Scientist: Our target is a cyanobacterial protein of the nuclear transport factor 2 family, or possibly one domain of it, and the binder is a nanobody.

The target sequence is: METREIAVIERLQQAQNAQNLEALLACFAPNFQGNHPLHPERELEGIEGARKNWSGIFHAIPNFHSELLRSAVEGDTAWAEWYWFGTHRDGSQFGMRGVTILGIQADQIEWARLYMEPVSASSE

The starting nanobody is: QVQLVESGGGLVQAGGSLRLSCAASGFTVKDYTMYWYRQAPGKEREWVAAIIGIFAIREYADSVKGRFTISRDNAKNTVYLQMNSLKPEDTAVYYCYVFEDEDYWGQGTQVTVSA

The predicted pose of the binder on its target:
Amino acid sequence: METREIAVIERLQQAQNAQNLEALLACFAPNFQGNHPLHPERELEGIEGARKNWSGIFHAIPNFHSELLRSAVEGDTAWAEWYWFGTHRDGSQFGMRGVTILGIQADQIEWARLYMEPVSASSE
Amino acid sequence: QVQLVESGGGLVQAGGSLRLSCAASGFTVKDYTMYWYRQAPGKEREWVAAIIGIFAIREYADSVKGRFTISRDNAKNTVYLQMNSLKPEDTAVYYCYVFEDEDYWGQGTQVTVSA
């Protein structure tokens, strides 16, 4: 039914929606590397890079919500389309949409290529 | 040891511009969520802007939206606040802030906007 790769994506989503940093980090392999091809300066280096990034996101957006819109799997590679949204601690709206491409080995994400961009969260 | 040092404050006429800098040490700004806050005399410290995580998600208080821009230069390990179309009500001490396991604040830099 669901593939191993889809199960990893769903675990990641659940951790994001629970703001559970340790569960989120458990989705990543010890040698994890993530990059942002449209913003090359945004290289994520290892688990500690992910920890710093997501710790800050959950602190800034305490109700962070991750909606998985679509996914596809080819071999050990998964494509996931996301809508991320929430409310900043001081009331302003946050929104982000895009695609992540994930290399998955042994039920963990080994590498990620992220095409996530901000969108207007203010919608009438 | 985490340290934040703000600079770039000063006296400016209404309608003018200033750029504040927050030089960071003890950590690398690219992975972190960094904030600007301000505190006017007799008022509570209020949030102004944030640059969130490695995605550089930028958020602004309604009172500064469209006038202020937060940015960062990872090579210089520095976060900026570009303040345009300044108003007298923007007068405050501006603080850089980061949260890791605890709160870290800079010393603040004074911005004074005359009518």

Where does it sit?

Colleague: With each chain numbered sequentially, the site includes a target helix bearing K52, N53, G56, I57 and H59, strands carrying W84, H88, F94 and M96, and loops around H36, R42 and R89. All structures and outcomes here are computed predictions, with no experiment behind them.

Scientist: Each variant is built on the best design so far, the reference, and compared with it. Take F55I, in CDR2. The phenylalanine rests against the target's H36, I57, W84, M96, L114 and M116, and its backbone hydrogen-bonds to R42.

Colleague: The modelled interaction gets weaker, and the nanobody has no reliable placement. Isoleucine is hydrophobic too, but its short, branched shape probably fits this pocket poorly.

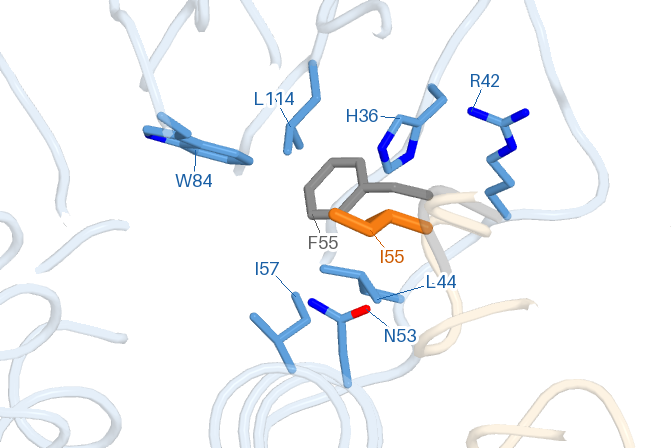
F55I near the target's H36, I57 and W84, with the old side chain gray, the new one orange and target residues blue. The close-ups each come from a single predicted structure, whose polar contacts are dashed; the description keeps to bonds found in a majority of the models.

Scientist: What about Y35D, at the end of CDR1? The tyrosine hydrogen-bonds to the target's H59.

Colleague: Computed binding goes up, making this the reference. Aspartate bonds to the target's H88 instead, though the binder's T33 loses a hydrogen bond and its I52 loses some packing. An acid may suit this spot because H88 is followed by the positively charged R89.

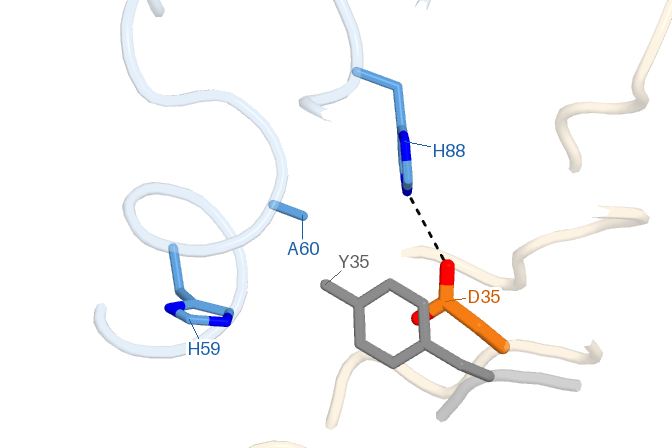
Y35D with the target's H59, A60 and H88.

Scientist: Suppose we combine F55Y and Y97S. The phenylalanine occupies its pocket, while the CDR3 tyrosine hydrogen-bonds to the target's H59.

Colleague: Together they are predicted to impair binding. Y55 keeps much of the packing but loses the target's W54 and L114, and S97 finds no lasting partner. The pocket may dislike a hydroxyl, or serine may be too short to reach H59; the pair can't tell us which.

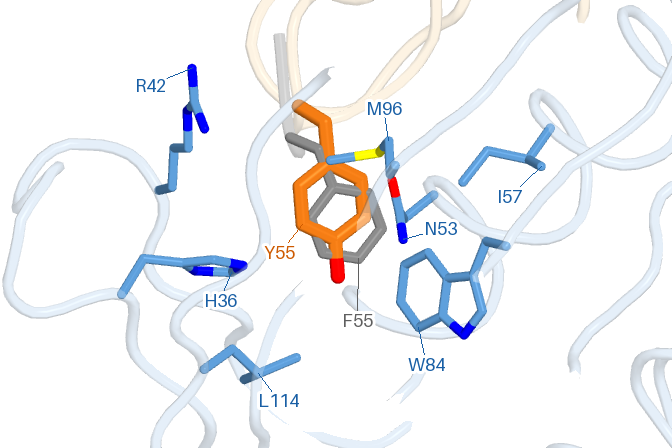
F55Y amid the target's H36, I57, W84 and M96.

Scientist: And F55M alone, swapping the pocket's aromatic ring for a flexible chain?

Colleague: The predicted effect is negative. Methionine keeps the backbone bond to the target's R42 but packs only against W84 and M96, and the binder's D35 loses its bond to H88. In this setting, it seems to fill the pocket less well.

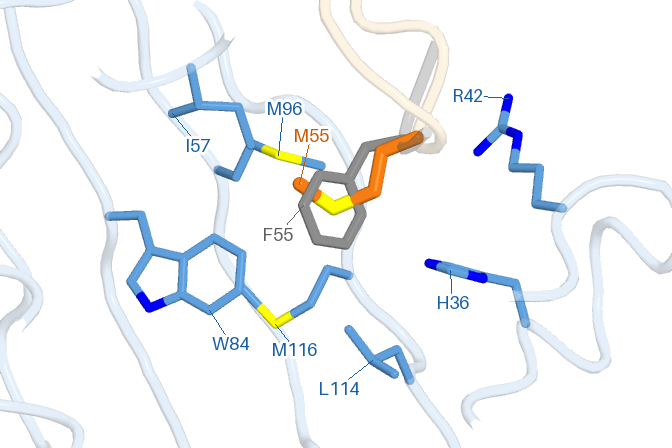
F55M beside the target's R42, W84 and M96.

Scientist: G53V adds a side chain in CDR2, where glycine just grazes the target's N53 and I57. What happens?

Colleague: Computed binding goes down sharply, with no dependable arrangement of the complex. There may be no room against the helix, or the loop may need backbone angles that glycine adopts most easily.

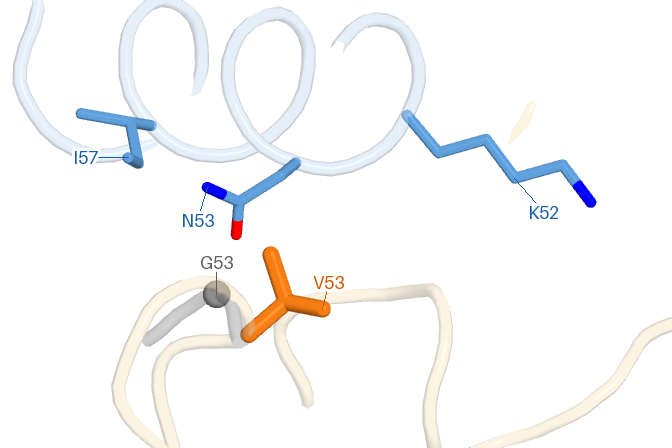
G53V facing the target's K52, N53 and I57.

Scientist: How about T33A? That CDR1 threonine lies against the target's G56.

Colleague: The modelled interaction gets much weaker, and the nanobody's position becomes uncertain. A glycine leaves a shallow hollow on a helix, which threonine plausibly fills better than alanine. The replacement also removes a hydroxyl that bonds to the G56 backbone in some designs.

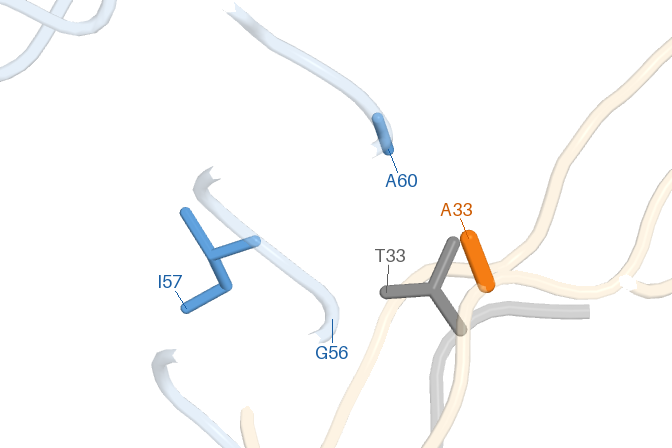
T33A opposite the target's G56, I57 and A60.

Scientist: E100D shortens a CDR3 glutamate that has no consistent contact with the target. Does it matter?

Colleague: It is predicted to improve binding, so the reference now carries D35 and D100. The aspartate has no regular partner either, which leaves the gain unexplained by contacts.

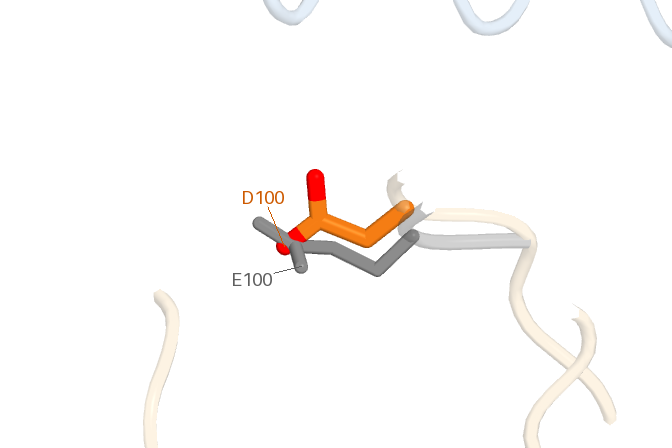
E100D, with no target residue close enough to be drawn.

Scientist: Then D35E. In the reference, this aspartate hydrogen-bonds to the target's H88 and also forms a salt bridge with R89.

Colleague: The modelled interaction gets stronger, and E35 is carried forward. It keeps both contacts. Meanwhile, the binder's T33 regains its bond to the target's G56 backbone, I52 meets the target's I57 again, and D100 pairs with the target's K52, though a contact with P118 goes. The extra methylene may let the acid reach its partners while the loops settle against the helix.

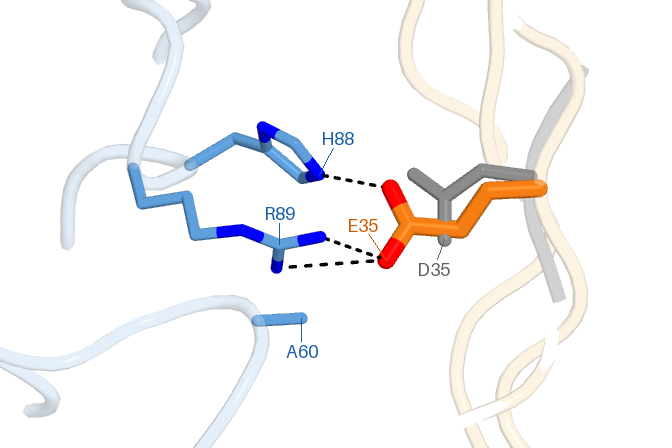
D35E with the target's A60, H88 and R89.

Scientist: What does I52W do? This CDR2 isoleucine nestles against the target's I57, A60 and I61.

Colleague: Its predicted effect is strongly negative, and no convincing binding geometry emerges. Tryptophan is probably too bulky for that compact hydrophobic patch.

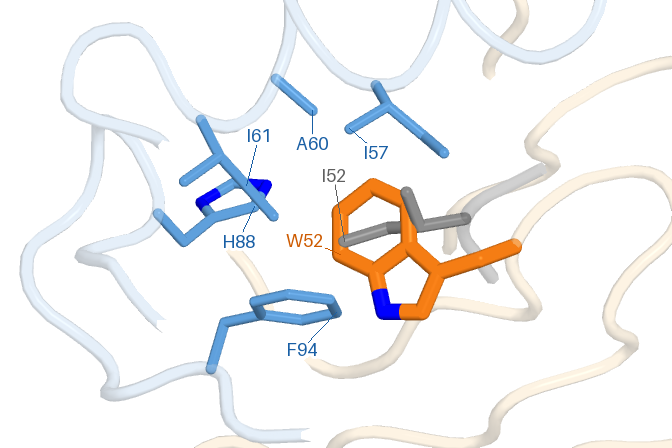
I52W near the target's I57, A60, I61 and F94.

Scientist: Consider Y32F with G53S. The CDR1 tyrosine leans on the target's K52, and the glycine brushes N53 and I57.

Colleague: Computed binding goes down a long way. Yet F32 still leans on K52, S53 hydrogen-bonds to the target's N53 and touches I57, and the binder's K30 gains a salt bridge with E45. Those contacts don't explain the drop. The valine result makes me suspect the loss of glycine, but neither replacement is isolated.

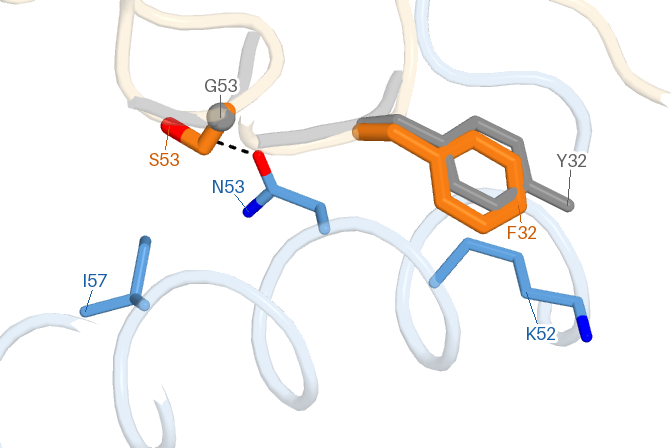
G53S and Y32F with the target's K52, N53 and I57.

Scientist: And G53F by itself, putting a ring where glycine skims the helix?

Colleague: That is predicted to impair binding severely, leaving no trustworthy model of the complex. The ring likely can't fit without displacing the loop.

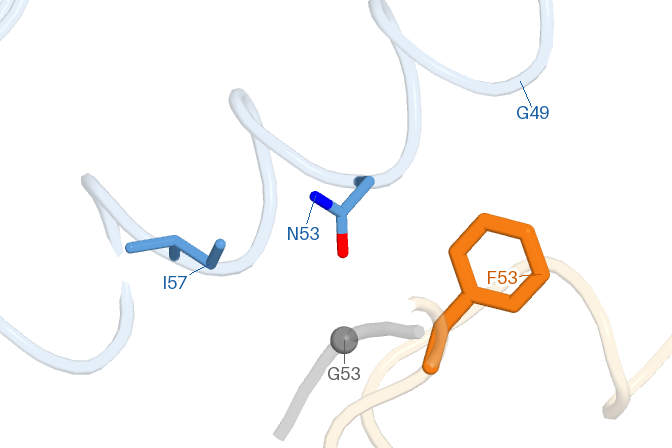
G53F near the target's G49, N53 and I57.

Scientist: I52N puts a polar group of similar size where isoleucine meets the target's I57, A60 and I61. How does it fare?

Colleague: The modelled interaction gets far weaker, and the docking is unresolved. Burying an amide among nonpolar side chains is probably costly. Taken with tryptophan, this suggests that both size and hydrophobicity matter here.

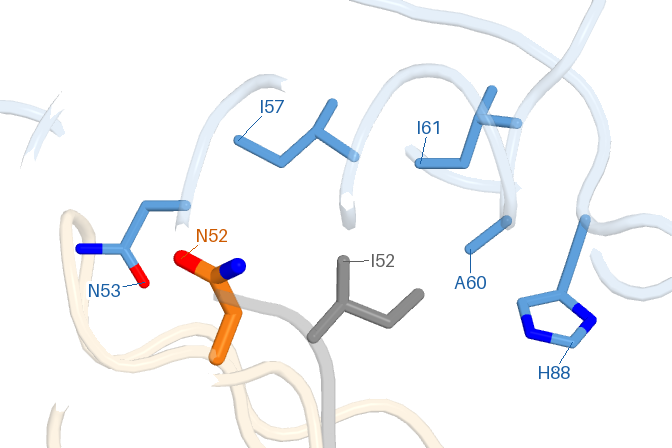
I52N beside the target's I57, A60 and I61.

Scientist: What about F55D? The ring currently contacts the target's H36, W54, I57, W84, M96, L114 and M116.

Colleague: Computed binding goes down. Aspartate hydrogen-bonds to H36 and keeps the backbone bond to R42, but packs only against H36 and M96. Some nearby contacts also shift. The new bond probably can't repay the cost of putting a charge in a largely nonpolar pocket.

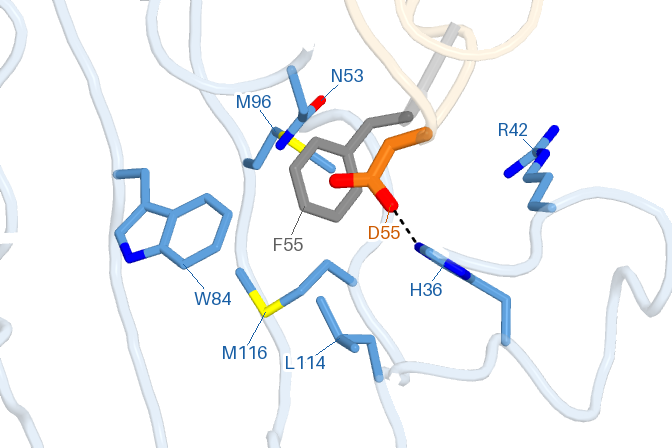
F55D among the target's H36, R42, W84 and M96.

Scientist: G53R brings a long, charged side chain to the glycine's light contact with the target's N53 and I57. What is the prediction?

Colleague: The predicted effect is heavily negative, with no settled placement. Arginine's flexibility apparently can't make up for what glycine offers.

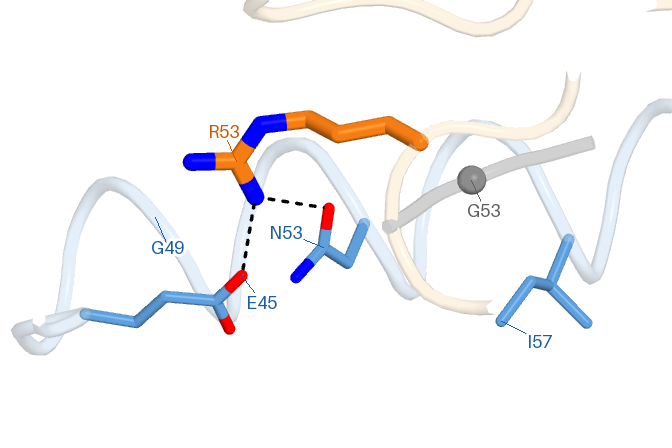
G53R near the target's E45, N53 and I57.

Scientist: Now I54V with F55M. The isoleucine touches the target's H36, R42, E43, L44 and N53, with backbone bonds to R42 and N53. The phenylalanine sits in its pocket.

Colleague: Computed binding goes up, and both replacements join the reference. V54 keeps its packing on R42, L44 and N53 and the bond to N53. M55 touches H36, W84 and M96 and retains the bond to R42. Elsewhere, the binder's T33 loses its hydrogen bond, and its R58 comes near the target's like-charged R42, so the contacts offer no clear explanation.

Scientist: But methionine alone lowers predicted binding.

Colleague: On an earlier reference, yes. A smaller neighbour may let it settle differently, but positions 35 and 100 have changed too, and valine never appears alone. The credit stays with the pair.

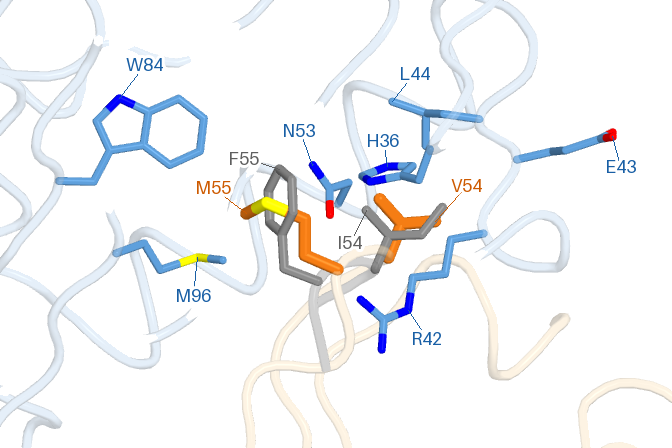
F55M and I54V with the target's H36, R42, L44, N53, W84 and M96.

Scientist: How does A56V do? That CDR2 alanine makes only glancing contact with the target's R42.

Colleague: The modelled interaction gets weaker, even though valine packs against R42. Its branching may disturb the loop, but the contacts don't show a cause.

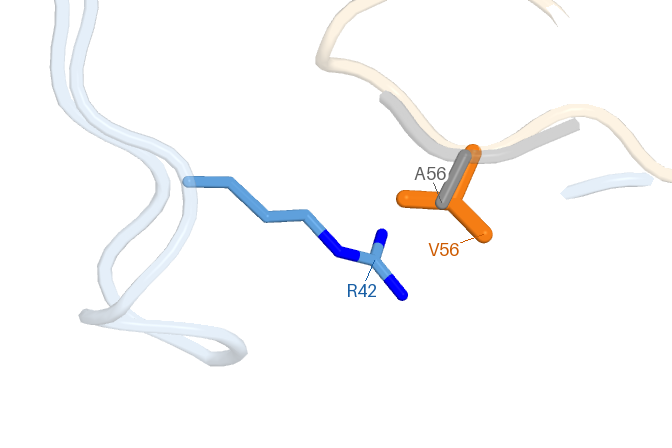
A56V next to the target's R42.

Scientist: And G53N, placing an amide where glycine lies just within reach of the target's N53 and I57?

Colleague: Computed binding goes down steeply, and no orientation is credible. Asparagine often tolerates unusual backbone angles, so crowding may be part of the problem.

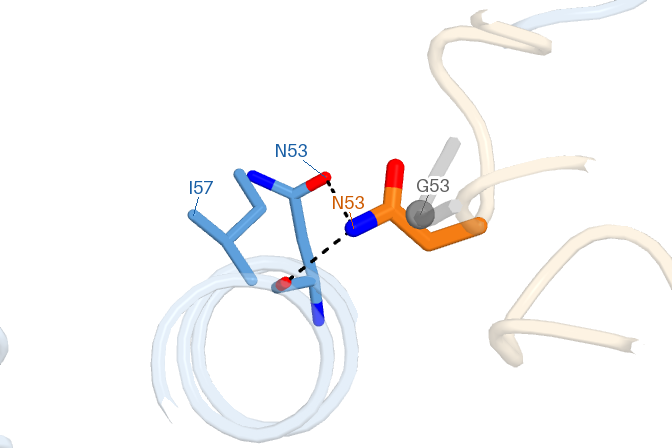
G53N facing the target's N53 and I57.

Scientist: What of G53W, at that same faint contact with the helix?

Colleague: It is predicted to impair binding greatly, with no clear way for the nanobody to dock. The largest side chain presumably overfills a space suited to the smallest.

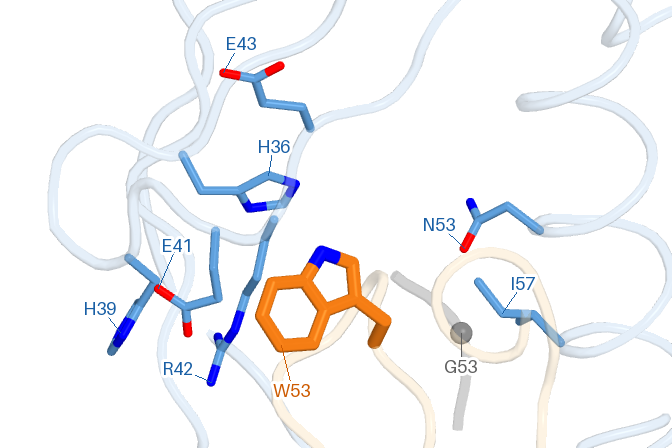
G53W laid onto the earlier design's pose, near the target's H36, R42, N53 and I57.

Scientist: Take F99Y with D100I, in CDR3. The phenylalanine rests on the target's H59, and the aspartate forms a salt bridge with K52.

Colleague: The predicted effect is negative. Y99 still rests on H59, but I100 has no stable contact. The binder's D31 takes up a salt bridge with K52 while losing its backbone bond to N53. Removing the acid is a plausible cause, though the tyrosine could contribute.

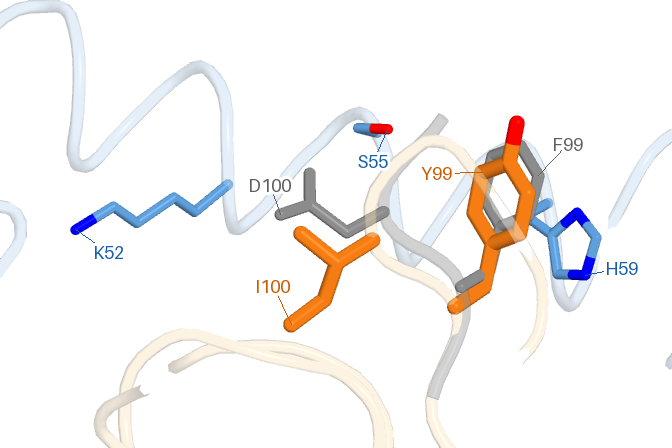
F99Y and D100I with the target's K52, S55 and H59.

Scientist: Which design comes out best overall?

Colleague: The one carrying Y35E, I54V, F55M and E100D. Its modelled interaction is much stronger than the starting design's, and its interface is predicted with confidence.

Its sequence is: QVQLVESGGGLVQAGGSLRLSCAASGFTVKDYTMEWYRQAPGKEREWVAAIIGVMAIREYADSVKGRFTISRDNAKNTVYLQMNSLKPEDTAVYYCYVFDDEDYWGQGTQVTVSA

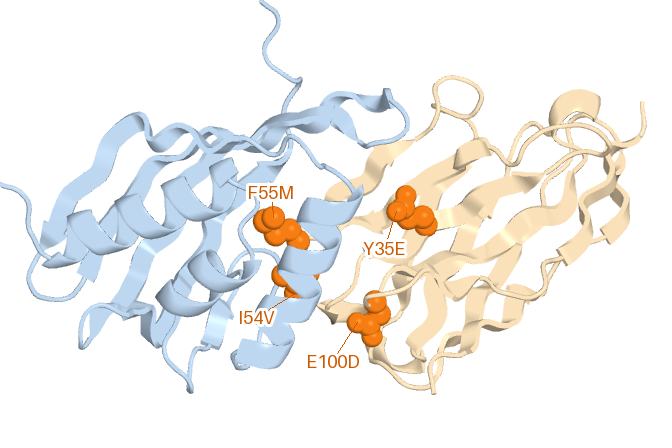
The final complex, with the target pale blue, the binder pale orange and the side chains that differ from the start as orange spheres.

Scientist: So what does this target want from a binder?

Colleague: The predictions favor a close fit against its helix: threonine at binder position 33 over the target's G56, a medium-sized hydrophobic residue at 52 against I57, A60 and I61, and glycine at 53. The pocket around the target's W84 and M96 suits a nonpolar residue at 55, either phenylalanine or, in the best design, methionine beside V54. Position 56 does better with alanine than valine.

Around that core, they favor an acid at 35, preferably glutamate, for the target's H88 and R89, and aspartate at 100 near its K52. The best design also keeps the binder's Y97 and F99 against H59, though neither is changed on its own.

Above all, avoid a side chain at 53, a bulky or polar replacement at 52, and trimming 33 to alanine. Isoleucine and aspartate at 55 are also disfavored. An added contact alone is no reason to expect stronger predicted binding, and a replacement's value can depend on the residues around it.